# A nanobody on the GrpE surface: reading an interface residue by residue

The target is the nucleotide exchange factor GrpE from Sphingomonadaceae, possibly only one domain of it, and the binder is a nanobody, numbered sequentially along the chain shown.

Target sequence: MNHNDNPRKEYQTPANIVSDEKLDHETKMELLESWKADLQSMKDANAEGSEEDPDSAKREESLSDEMLLVNKAIETLQDKANN

Starting nanobody sequence: QVQLQESGGGLVQAGGSLRLSCAASGSTSSIKTMGWYRQAPGKEREFVAGINSDGITAYADSVKGRFTISRDNAKNTVYLQMNSLKPEDTAVYYCAVSRLFSRRVDIVFRYLRLYWGQGTQVTVSS

The two are predicted to dock like this:
């Protein structure tokens, strides 16, 4: 089994990956990049829905909010590496 | 590119022991985490045991106390000593490796990319 699970199942928020002292920097980045890729797939699938689903806009907003949290966590890690 | 070669599988009576080996070759200088999965017929592949480059281990609850994982970093080889084998241990056992490191070894196996071996059959008869 390659990578089938989304790290969101283990971590409630992307910030929890950043603060996890059991992970090295490279592993934190790979978890966040995996999370980001899964969210993009979900956003793409939601956008390709062939029906007018009133919940589609709500799902898009929720996925976009989560994506912002992932991107902020990535930025935080990159800032720590530069300091 | 990494190539993995498993060995040591076979047929054994319940209560017996087997030792599995997995030798990694090719681009092995970055392998940080090595371990084993198994898949019984009709079931999903499940984590068995893992070990990182610092020697920290993780085990599935079903094998704790019976199975021991170890590695030889110079040979890029991981071993699984399986004692007190039960019929429910019957499965194809797969070697898996990663360049990624965590002190929580199970995180690497659950959420991160792995390179897989071809598998070796273990059959435990009653």

All structures, contacts and rankings described here were computed by a structure prediction model; none was measured in a laboratory.

## CDR3 positions 100, 111 and 112

The first variant carried the mutation leucine 112 to phenylalanine, late in the binder's CDR3. It ranked worse than the parent, which was therefore kept unchanged for the next attempt. In the parent, Leu112 lay against Glu30 and Leu31 on a target helix. With phenylalanine, the model gave no arrangement reliable enough to read contacts from. The larger aromatic ring may have been too bulky for a space that suited leucine.

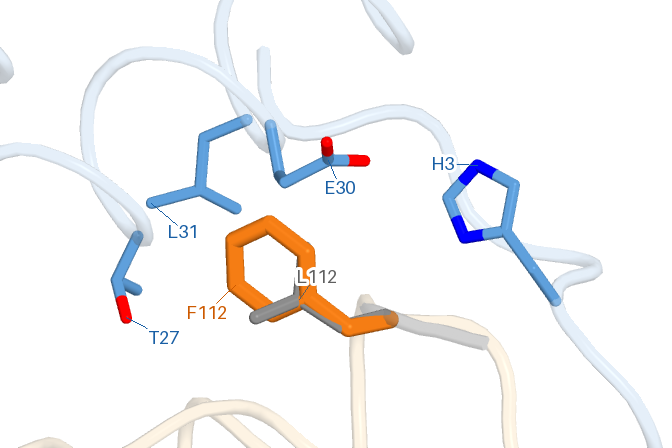
Leucine 112 to phenylalanine, laid onto the parent's pose, with the old side chain in gray, the new one in orange and target residues His3, Thr27, Glu30 and Leu31 in blue. Each close-up shows one of several predicted models, with close polar atoms joined by dashes; the discussion ignores those that don't recur across predictions.

The next variant changed leucine 100 to arginine, also in CDR3, and it too ranked worse. Leu100 had rested on the target's Glu26 and Glu30. Two acidic neighbors would seem to welcome a positive charge, yet the model found no dependable position for the complex. The contacts do not explain why, and the parent stayed as it was.

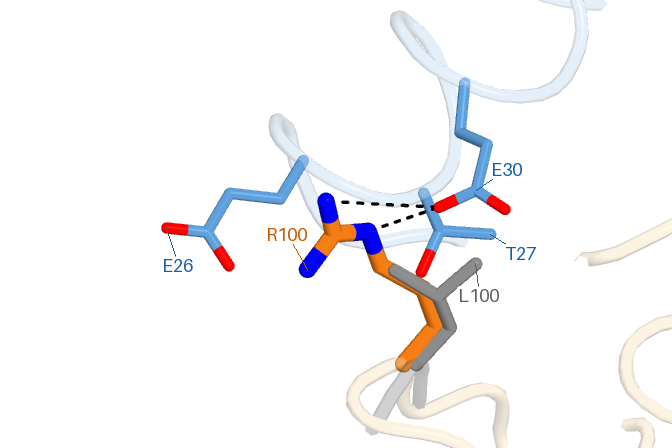
Leucine 100 to arginine, near target residues Glu26, Thr27 and Glu30.

Position 112 came up again with leucine 112 to serine. This variant was predicted to bind more weakly than the parent. Serine is small and polar, so it probably could not replace the nonpolar surface that Leu112 had offered to Leu31. The predicted complex was again too uncertain to show what serine touched, and the mutation was dropped.

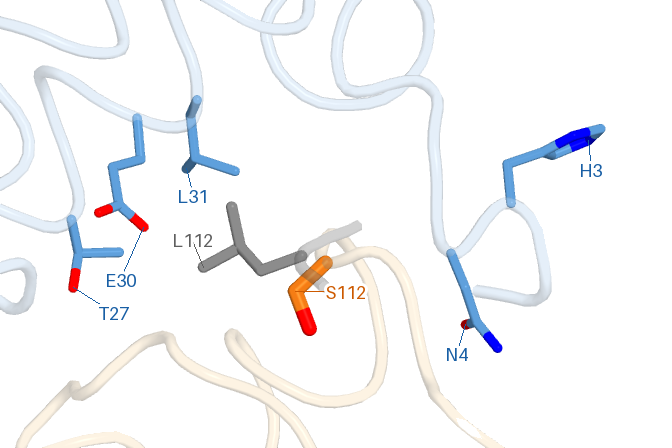
Leucine 112 to serine, near target residues His3, Asn4, Thr27, Glu30 and Leu31.

Two CDR3 mutations were then made together: tyrosine 111 to aspartate and arginine 113 to lysine. The pair ranked worse. In the parent, Tyr111 had reached widely, lying against the target's Asp5, Asn6, Pro7, Glu10 and Leu31 and hydrogen bonding to Glu10, while Arg113 made only slight contact with Asn2 and His3. No trustworthy pose emerged for the double variant. An aspartate facing Asp5 and Glu10 would be expected to meet repulsion, but the two changes were never separated.

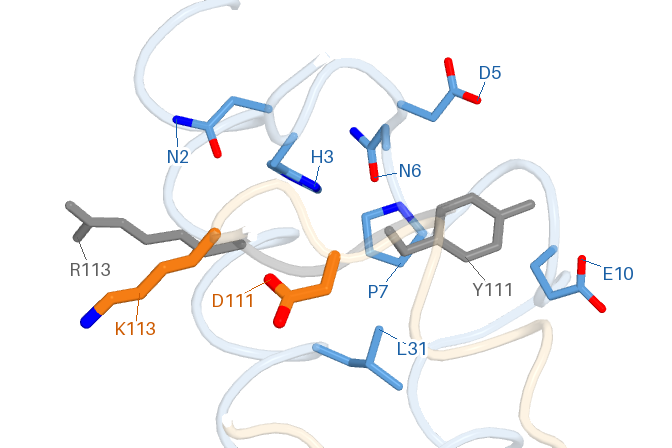
Tyrosine 111 to aspartate and arginine 113 to lysine, laid onto the parent's pose, near target residues Asn2, His3, Asp5, Asn6, Pro7, Glu10 and Leu31.

## The arginines of CDR3 and their neighbors

In the middle of CDR3, arginine 103 to tyrosine gave a variant that ranked worse. Arg103 had lain along the target's Lys22, with a hydrogen bond between the two backbones, although both side chains are positively charged. Removing that like charge might have been expected to help. The model instead lost confidence in the complex, and the known contacts give no clear reason. The parent was retained.

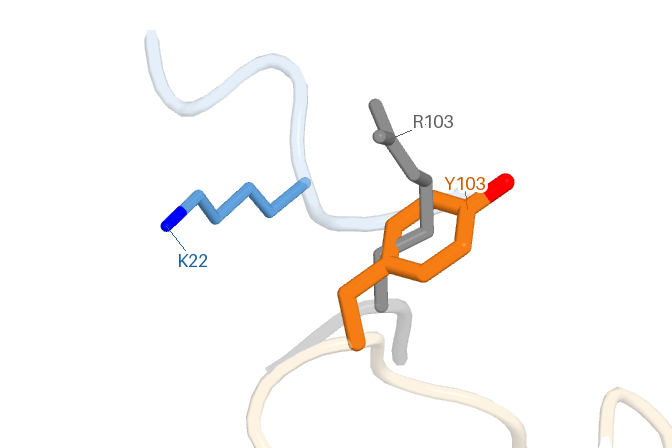
Arginine 103 to tyrosine, near target residue Lys22.

Leucine 112 to alanine followed, and was predicted to bind more weakly than the parent. Alanine is nonpolar like leucine but much smaller, so it probably left part of the surface near Glu30 and Leu31 uncovered. As with phenylalanine and serine at this position, no firm placement was predicted, and leucine remained.

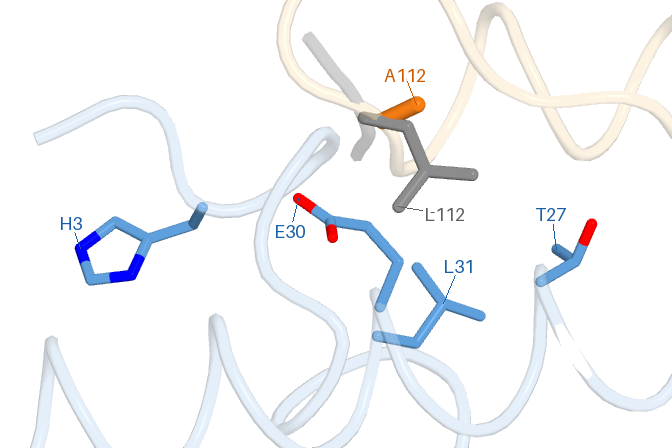
Leucine 112 to alanine, near target residues His3, Thr27, Glu30 and Leu31.

With arginine 104 to tryptophan, the variant ranked worse. Arg104, another CDR3 residue, had formed a salt bridge with the target's Glu10 and lain against Lys22. Tryptophan has no charge with which to keep that salt bridge, which may account for the loss. The new contacts could not be judged, because the predicted arrangement was unreliable, and the parent went forward unaltered.

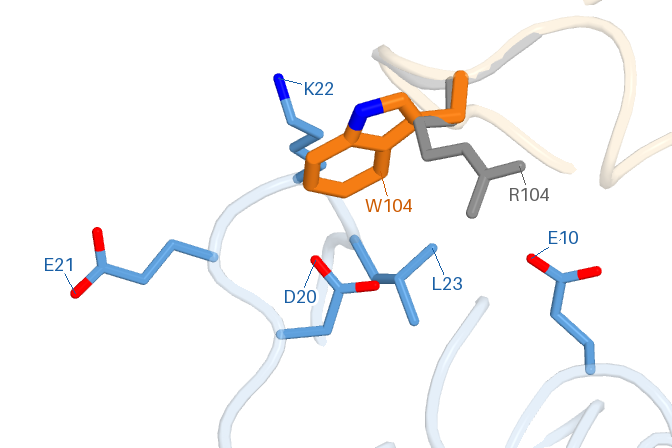
Arginine 104 to tryptophan, laid onto the parent's pose, near target residues Glu10, Asp20, Glu21, Lys22 and Leu23.

The next variant combined leucine 100 to valine with arginine 113 to alanine, and ranked worse. Leu100 had covered Glu26 and Glu30, and Arg113 had only grazed Asn2 and His3. Valine is shorter than leucine and may have reached the helix less well. The model offered no settled pose, however, and the result belongs to the pair rather than to either mutation.

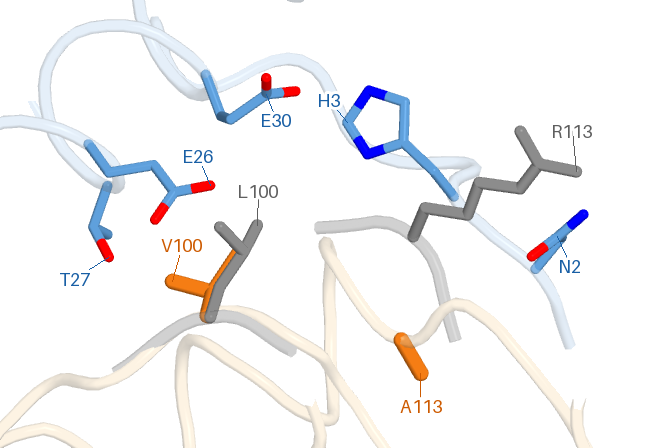
Leucine 100 to valine and arginine 113 to alanine, laid onto the parent's pose, near target residues Asn2, His3, Glu26, Thr27 and Glu30.

## Positions 56, 100 and 111

Another pair joined isoleucine 56 to aspartate, in CDR2, with leucine 100 to phenylalanine in CDR3. It ranked far better and became the new parent, so Asp56 and Phe100 were both carried forward. Residue 56 had no steady contact with the target before or after. Phe100 lay against Glu26, Thr27 and Glu30, adding Thr27 to what leucine had touched. Elsewhere, the binder's Lys32 gained salt bridges with Asp24 and Glu26, Arg103 no longer sat with its charge close to Lys22, and Ile107 lost its contact with Leu31. The broader aromatic side chain may have helped, but this pair alone cannot divide the credit.

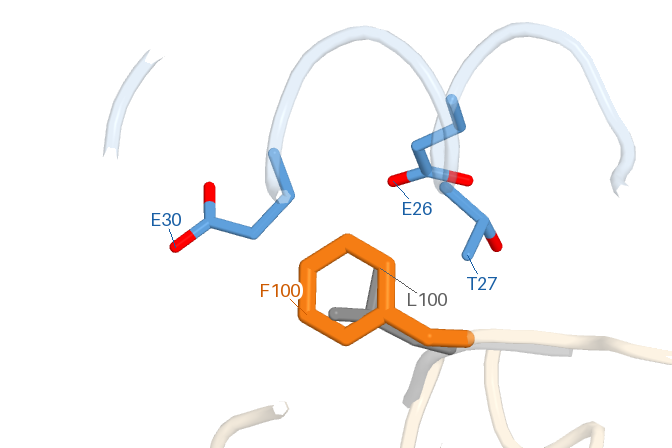
Leucine 100 to phenylalanine, near target residues Glu26, Thr27 and Glu30.

From this parent, phenylalanine 100 to valine was tried alone, and the variant ranked far worse. That isolates a large predicted benefit of phenylalanine over valine at this position, with Asp56 present. Valine is smaller and lacks the ring, so it probably covered less of Glu26, Thr27 and Glu30. The complex could no longer be placed with confidence, and Phe100 was kept.

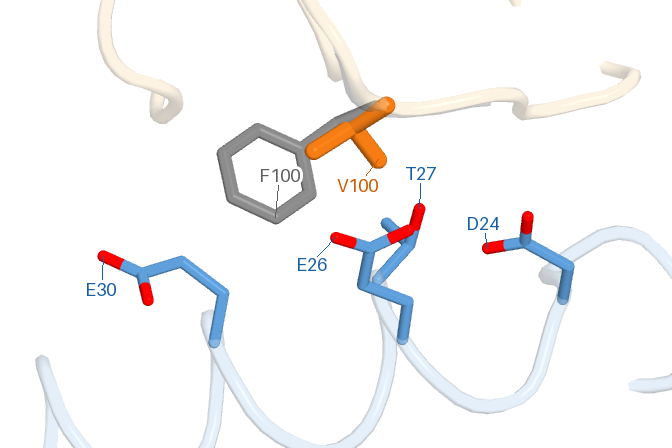
Phenylalanine 100 to valine, laid onto the parent's pose, near target residues Asp24, Glu26, Thr27 and Glu30.

Tyrosine 111 to threonine ranked worse. This time the pose was clear enough to compare. Tyr111 had touched Asp5, Asn6, Pro7, Glu10 and Leu31 and hydrogen bonded to Glu10; Thr111 touched Glu10 alone. The binder's Ile107 gained a contact with the target's Tyr11, which evidently did not make up the difference. Threonine's small size is the likely reason so much contact vanished. The parent kept its tyrosine.

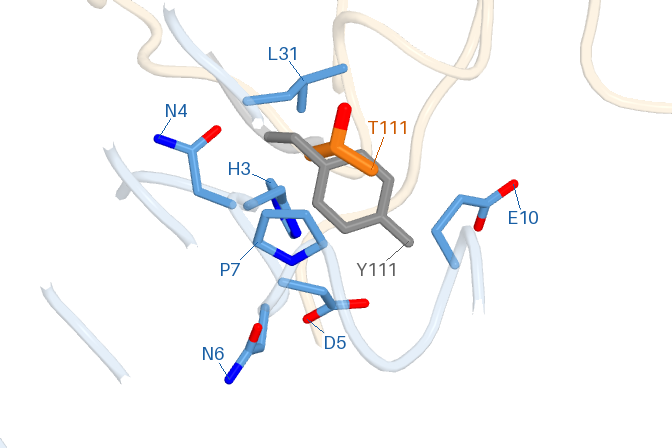
Tyrosine 111 to threonine, near target residues His3, Asn4, Asp5, Asn6, Pro7, Glu10 and Leu31.

The same residue was then changed from tyrosine 111 to leucine, and this variant ranked better, becoming the parent. Leu111 gave up the hydrogen bond and the contacts with Asn6 and Pro7, but still lay against Asp5, Glu10 and Leu31. Neighboring Leu112 also gained contact with Thr27. A nonpolar side chain of good size may suit Leu31 well enough to outweigh the lost hydrogen bond.

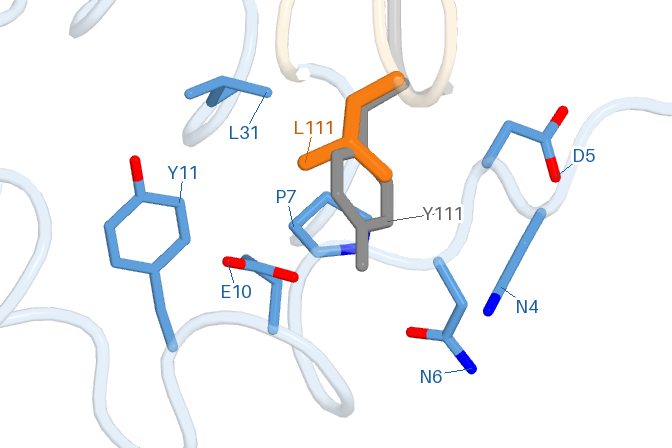
Tyrosine 111 to leucine, near target residues Asn4, Asp5, Asn6, Pro7, Glu10, Tyr11 and Leu31.

## From the middle of CDR3 to CDR1

Phenylalanine 100 to methionine and phenylalanine 101 to tryptophan were made together, and the variant ranked far worse. Phe100 had covered Glu26, Thr27 and Glu30. Phe101 had rested on Asp24, while its backbone hydrogen bonded to Thr27. Methionine removed an aromatic ring and tryptophan introduced a larger one; either could have disturbed the fit. With no reliable pose and no single mutant of this pair, the cause stayed open, and both phenylalanines remained.

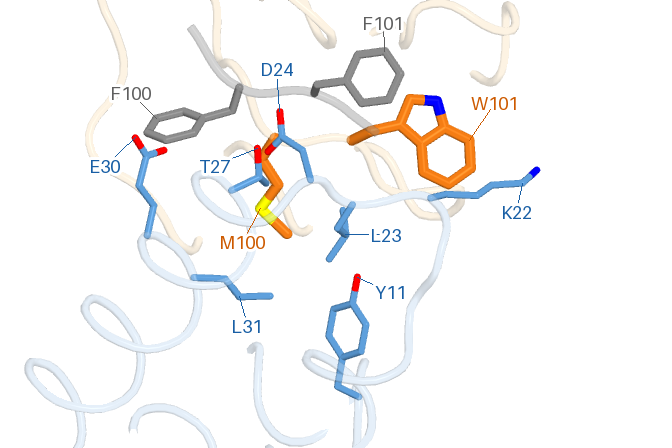
Phenylalanine 100 to methionine and phenylalanine 101 to tryptophan, near target residues Tyr11, Lys22, Leu23, Asp24, Thr27, Glu30 and Leu31.

Serine 102 to glutamate and isoleucine 107 to asparagine, again both in CDR3, also came as a pair. Predicted binding was far weaker. Ser102 had made only passing contact with Lys22 and Leu23, whereas Ile107 had lain against Glu10. Swapping nonpolar isoleucine for polar asparagine may have cost useful packing, but the effect of the new glutamate cannot be separated from it. The complex was not confidently placed, and the parent stood.

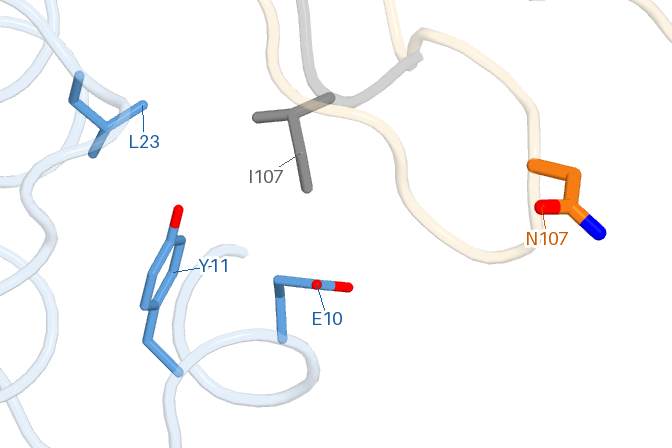
Isoleucine 107 to asparagine, laid onto the parent's pose, near target residues Glu10, Tyr11 and Leu23.

In CDR1, lysine 32 to phenylalanine ranked far worse. Lys32 had formed salt bridges with the target's Asp24 and Glu26. Phenylalanine carries no charge, so it could not keep either, and that loss is the most likely explanation. The model no longer offered a dependable pose, and lysine was retained.

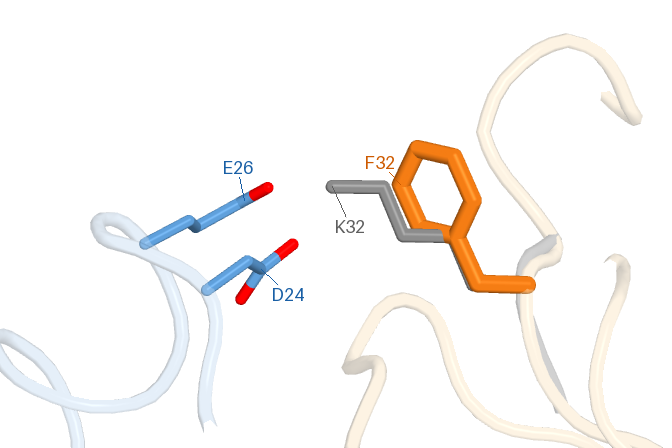
Lysine 32 to phenylalanine, laid onto the parent's pose, near target residues Asp24 and Glu26.

## Late CDR3 and position 104

Arginine 110 to serine produced a variant that ranked far worse. In the parent, Arg110 had formed a salt bridge with the target's Glu10. Serine, short and uncharged, made only light contact with His3, Asn4 and Asp5. Losing the charge pairing probably explains much of the drop, and the arginine was kept.

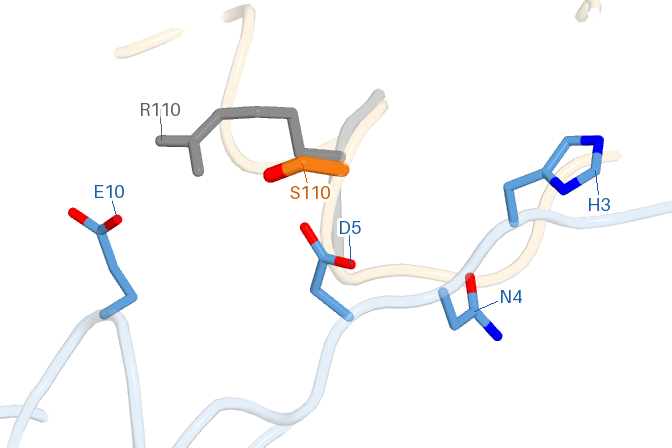
Arginine 110 to serine, near target residues His3, Asn4, Asp5 and Glu10.

Leucine 112 to asparagine was predicted to bind far more weakly than the parent. Leu112 had lain against Thr27, Glu30 and Leu31; Asn112 met Asp5 instead. Other contacts shifted as well. Arg99 gained a salt bridge with Glu30, Phe100 exchanged Glu26 for Leu31, Ile107 reached Tyr11, and Leu111 lost Asp5. These gains did not compensate, perhaps because polar asparagine was a poor substitute for leucine beside the helix. Leu112 stayed.

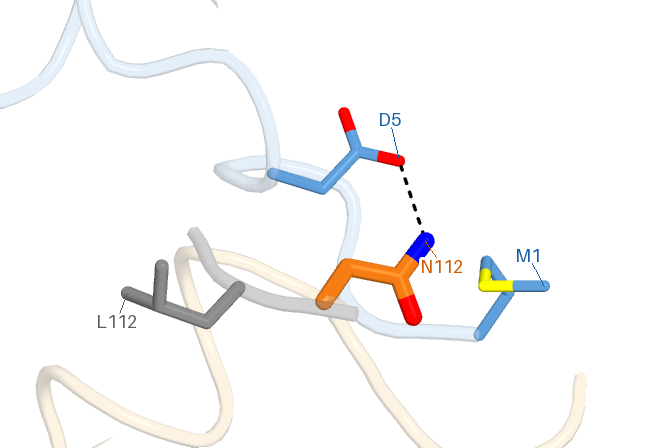
Leucine 112 to asparagine, with the old binder laid onto the new pose, near target residues Met1 and Asp5.

The next pair was serine 102 to phenylalanine with arginine 104 to histidine, and it ranked far worse. Ser102 had barely met Lys22 and Leu23. Arg104 had been busier, with salt bridges to Glu10 and Asp20, a hydrogen bond to Tyr11 and contact with Lys22. Histidine is shorter and usually less fully charged than arginine, so it may have held the acids less well. Phenylalanine at 102 could equally have contributed, and no clear pose was available to decide. The parent was unchanged.

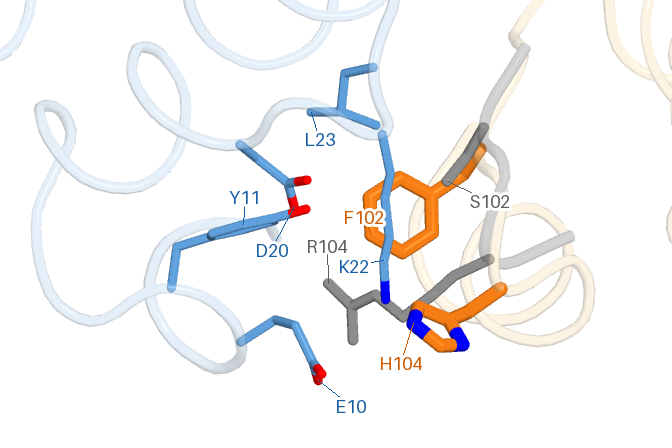
Serine 102 to phenylalanine and arginine 104 to histidine, near target residues Glu10, Tyr11, Asp20, Lys22 and Leu23.

Arginine 104 to aspartate ranked better and replaced the parent. Asp104 gave up the salt bridges with Glu10 and Asp20 and the hydrogen bond to Tyr11, keeping only its contact with Lys22. Meanwhile, Arg110 gained a salt bridge with Asp5, and Leu111 touched Asn6. A negative side chain beside positive Lys22 may be more favorable than a positive one, though the model showed no salt bridge there.

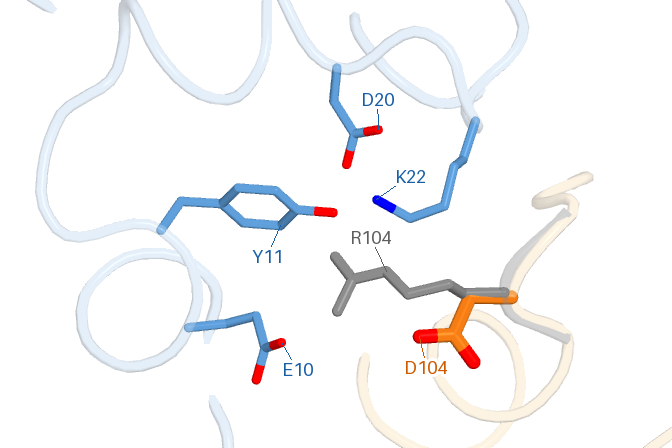
Arginine 104 to aspartate, near target residues Glu10, Tyr11, Asp20 and Lys22.

## The resulting design

The last parent was the best design overall, and ranked far better than the starting nanobody. It combined Asp56, Phe100, Asp104 and Leu111, and its interface was predicted with confidence.

Best design sequence: QVQLQESGGGLVQAGGSLRLSCAASGSTSSIKTMGWYRQAPGKEREFVAGINSDGDTAYADSVKGRFTISRDNAKNTVYLQMNSLKPEDTAVYYCAVSRFFSRDVDIVFRLLRLYWGQGTQVTVSS

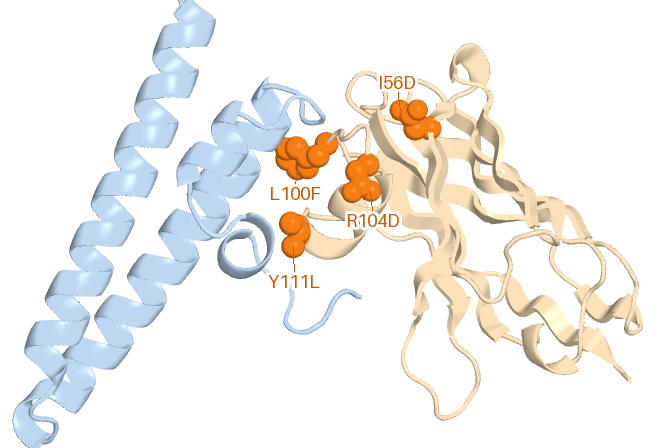
The whole final complex, with the target in pale blue, the binder in pale orange and the side chains that differ from the start as orange spheres.

## What this target wants from a binder

The predictions favor a nonpolar core in CDR3 flanked by positive charges. At 112, leucine was favored over phenylalanine, alanine, serine and asparagine, so both size and polarity appear to matter beside Thr27, Glu30 and Leu31. At 111, leucine ranked above tyrosine, and tyrosine above threonine; aspartate also fared poorly, though only alongside a second mutation.

Position 100 favors phenylalanine against Glu26, Thr27 and Glu30. Its advantage over valine was isolated, but its advantage over leucine was seen only together with Asp56. Arginine ranked worse than leucine there, so nearby acids alone do not justify a positive charge.

Lys32 and Arg110 are best kept: they pair with Asp24 and Glu26, and with Asp5 and Glu10, and their uncharged replacements ranked far worse. Near Lys22, aspartate was favored at 104 over arginine, while Arg103 ranked above tyrosine for reasons that remain unclear.

Changes at 101, 102 and 107 are best approached with caution, since they were tested only in pairs that ranked far worse. The broad guidance is to keep well-sized nonpolar side chains facing Thr27 and Leu31, keep positive charges where they meet the target's acids, and avoid small or polar replacements in the core.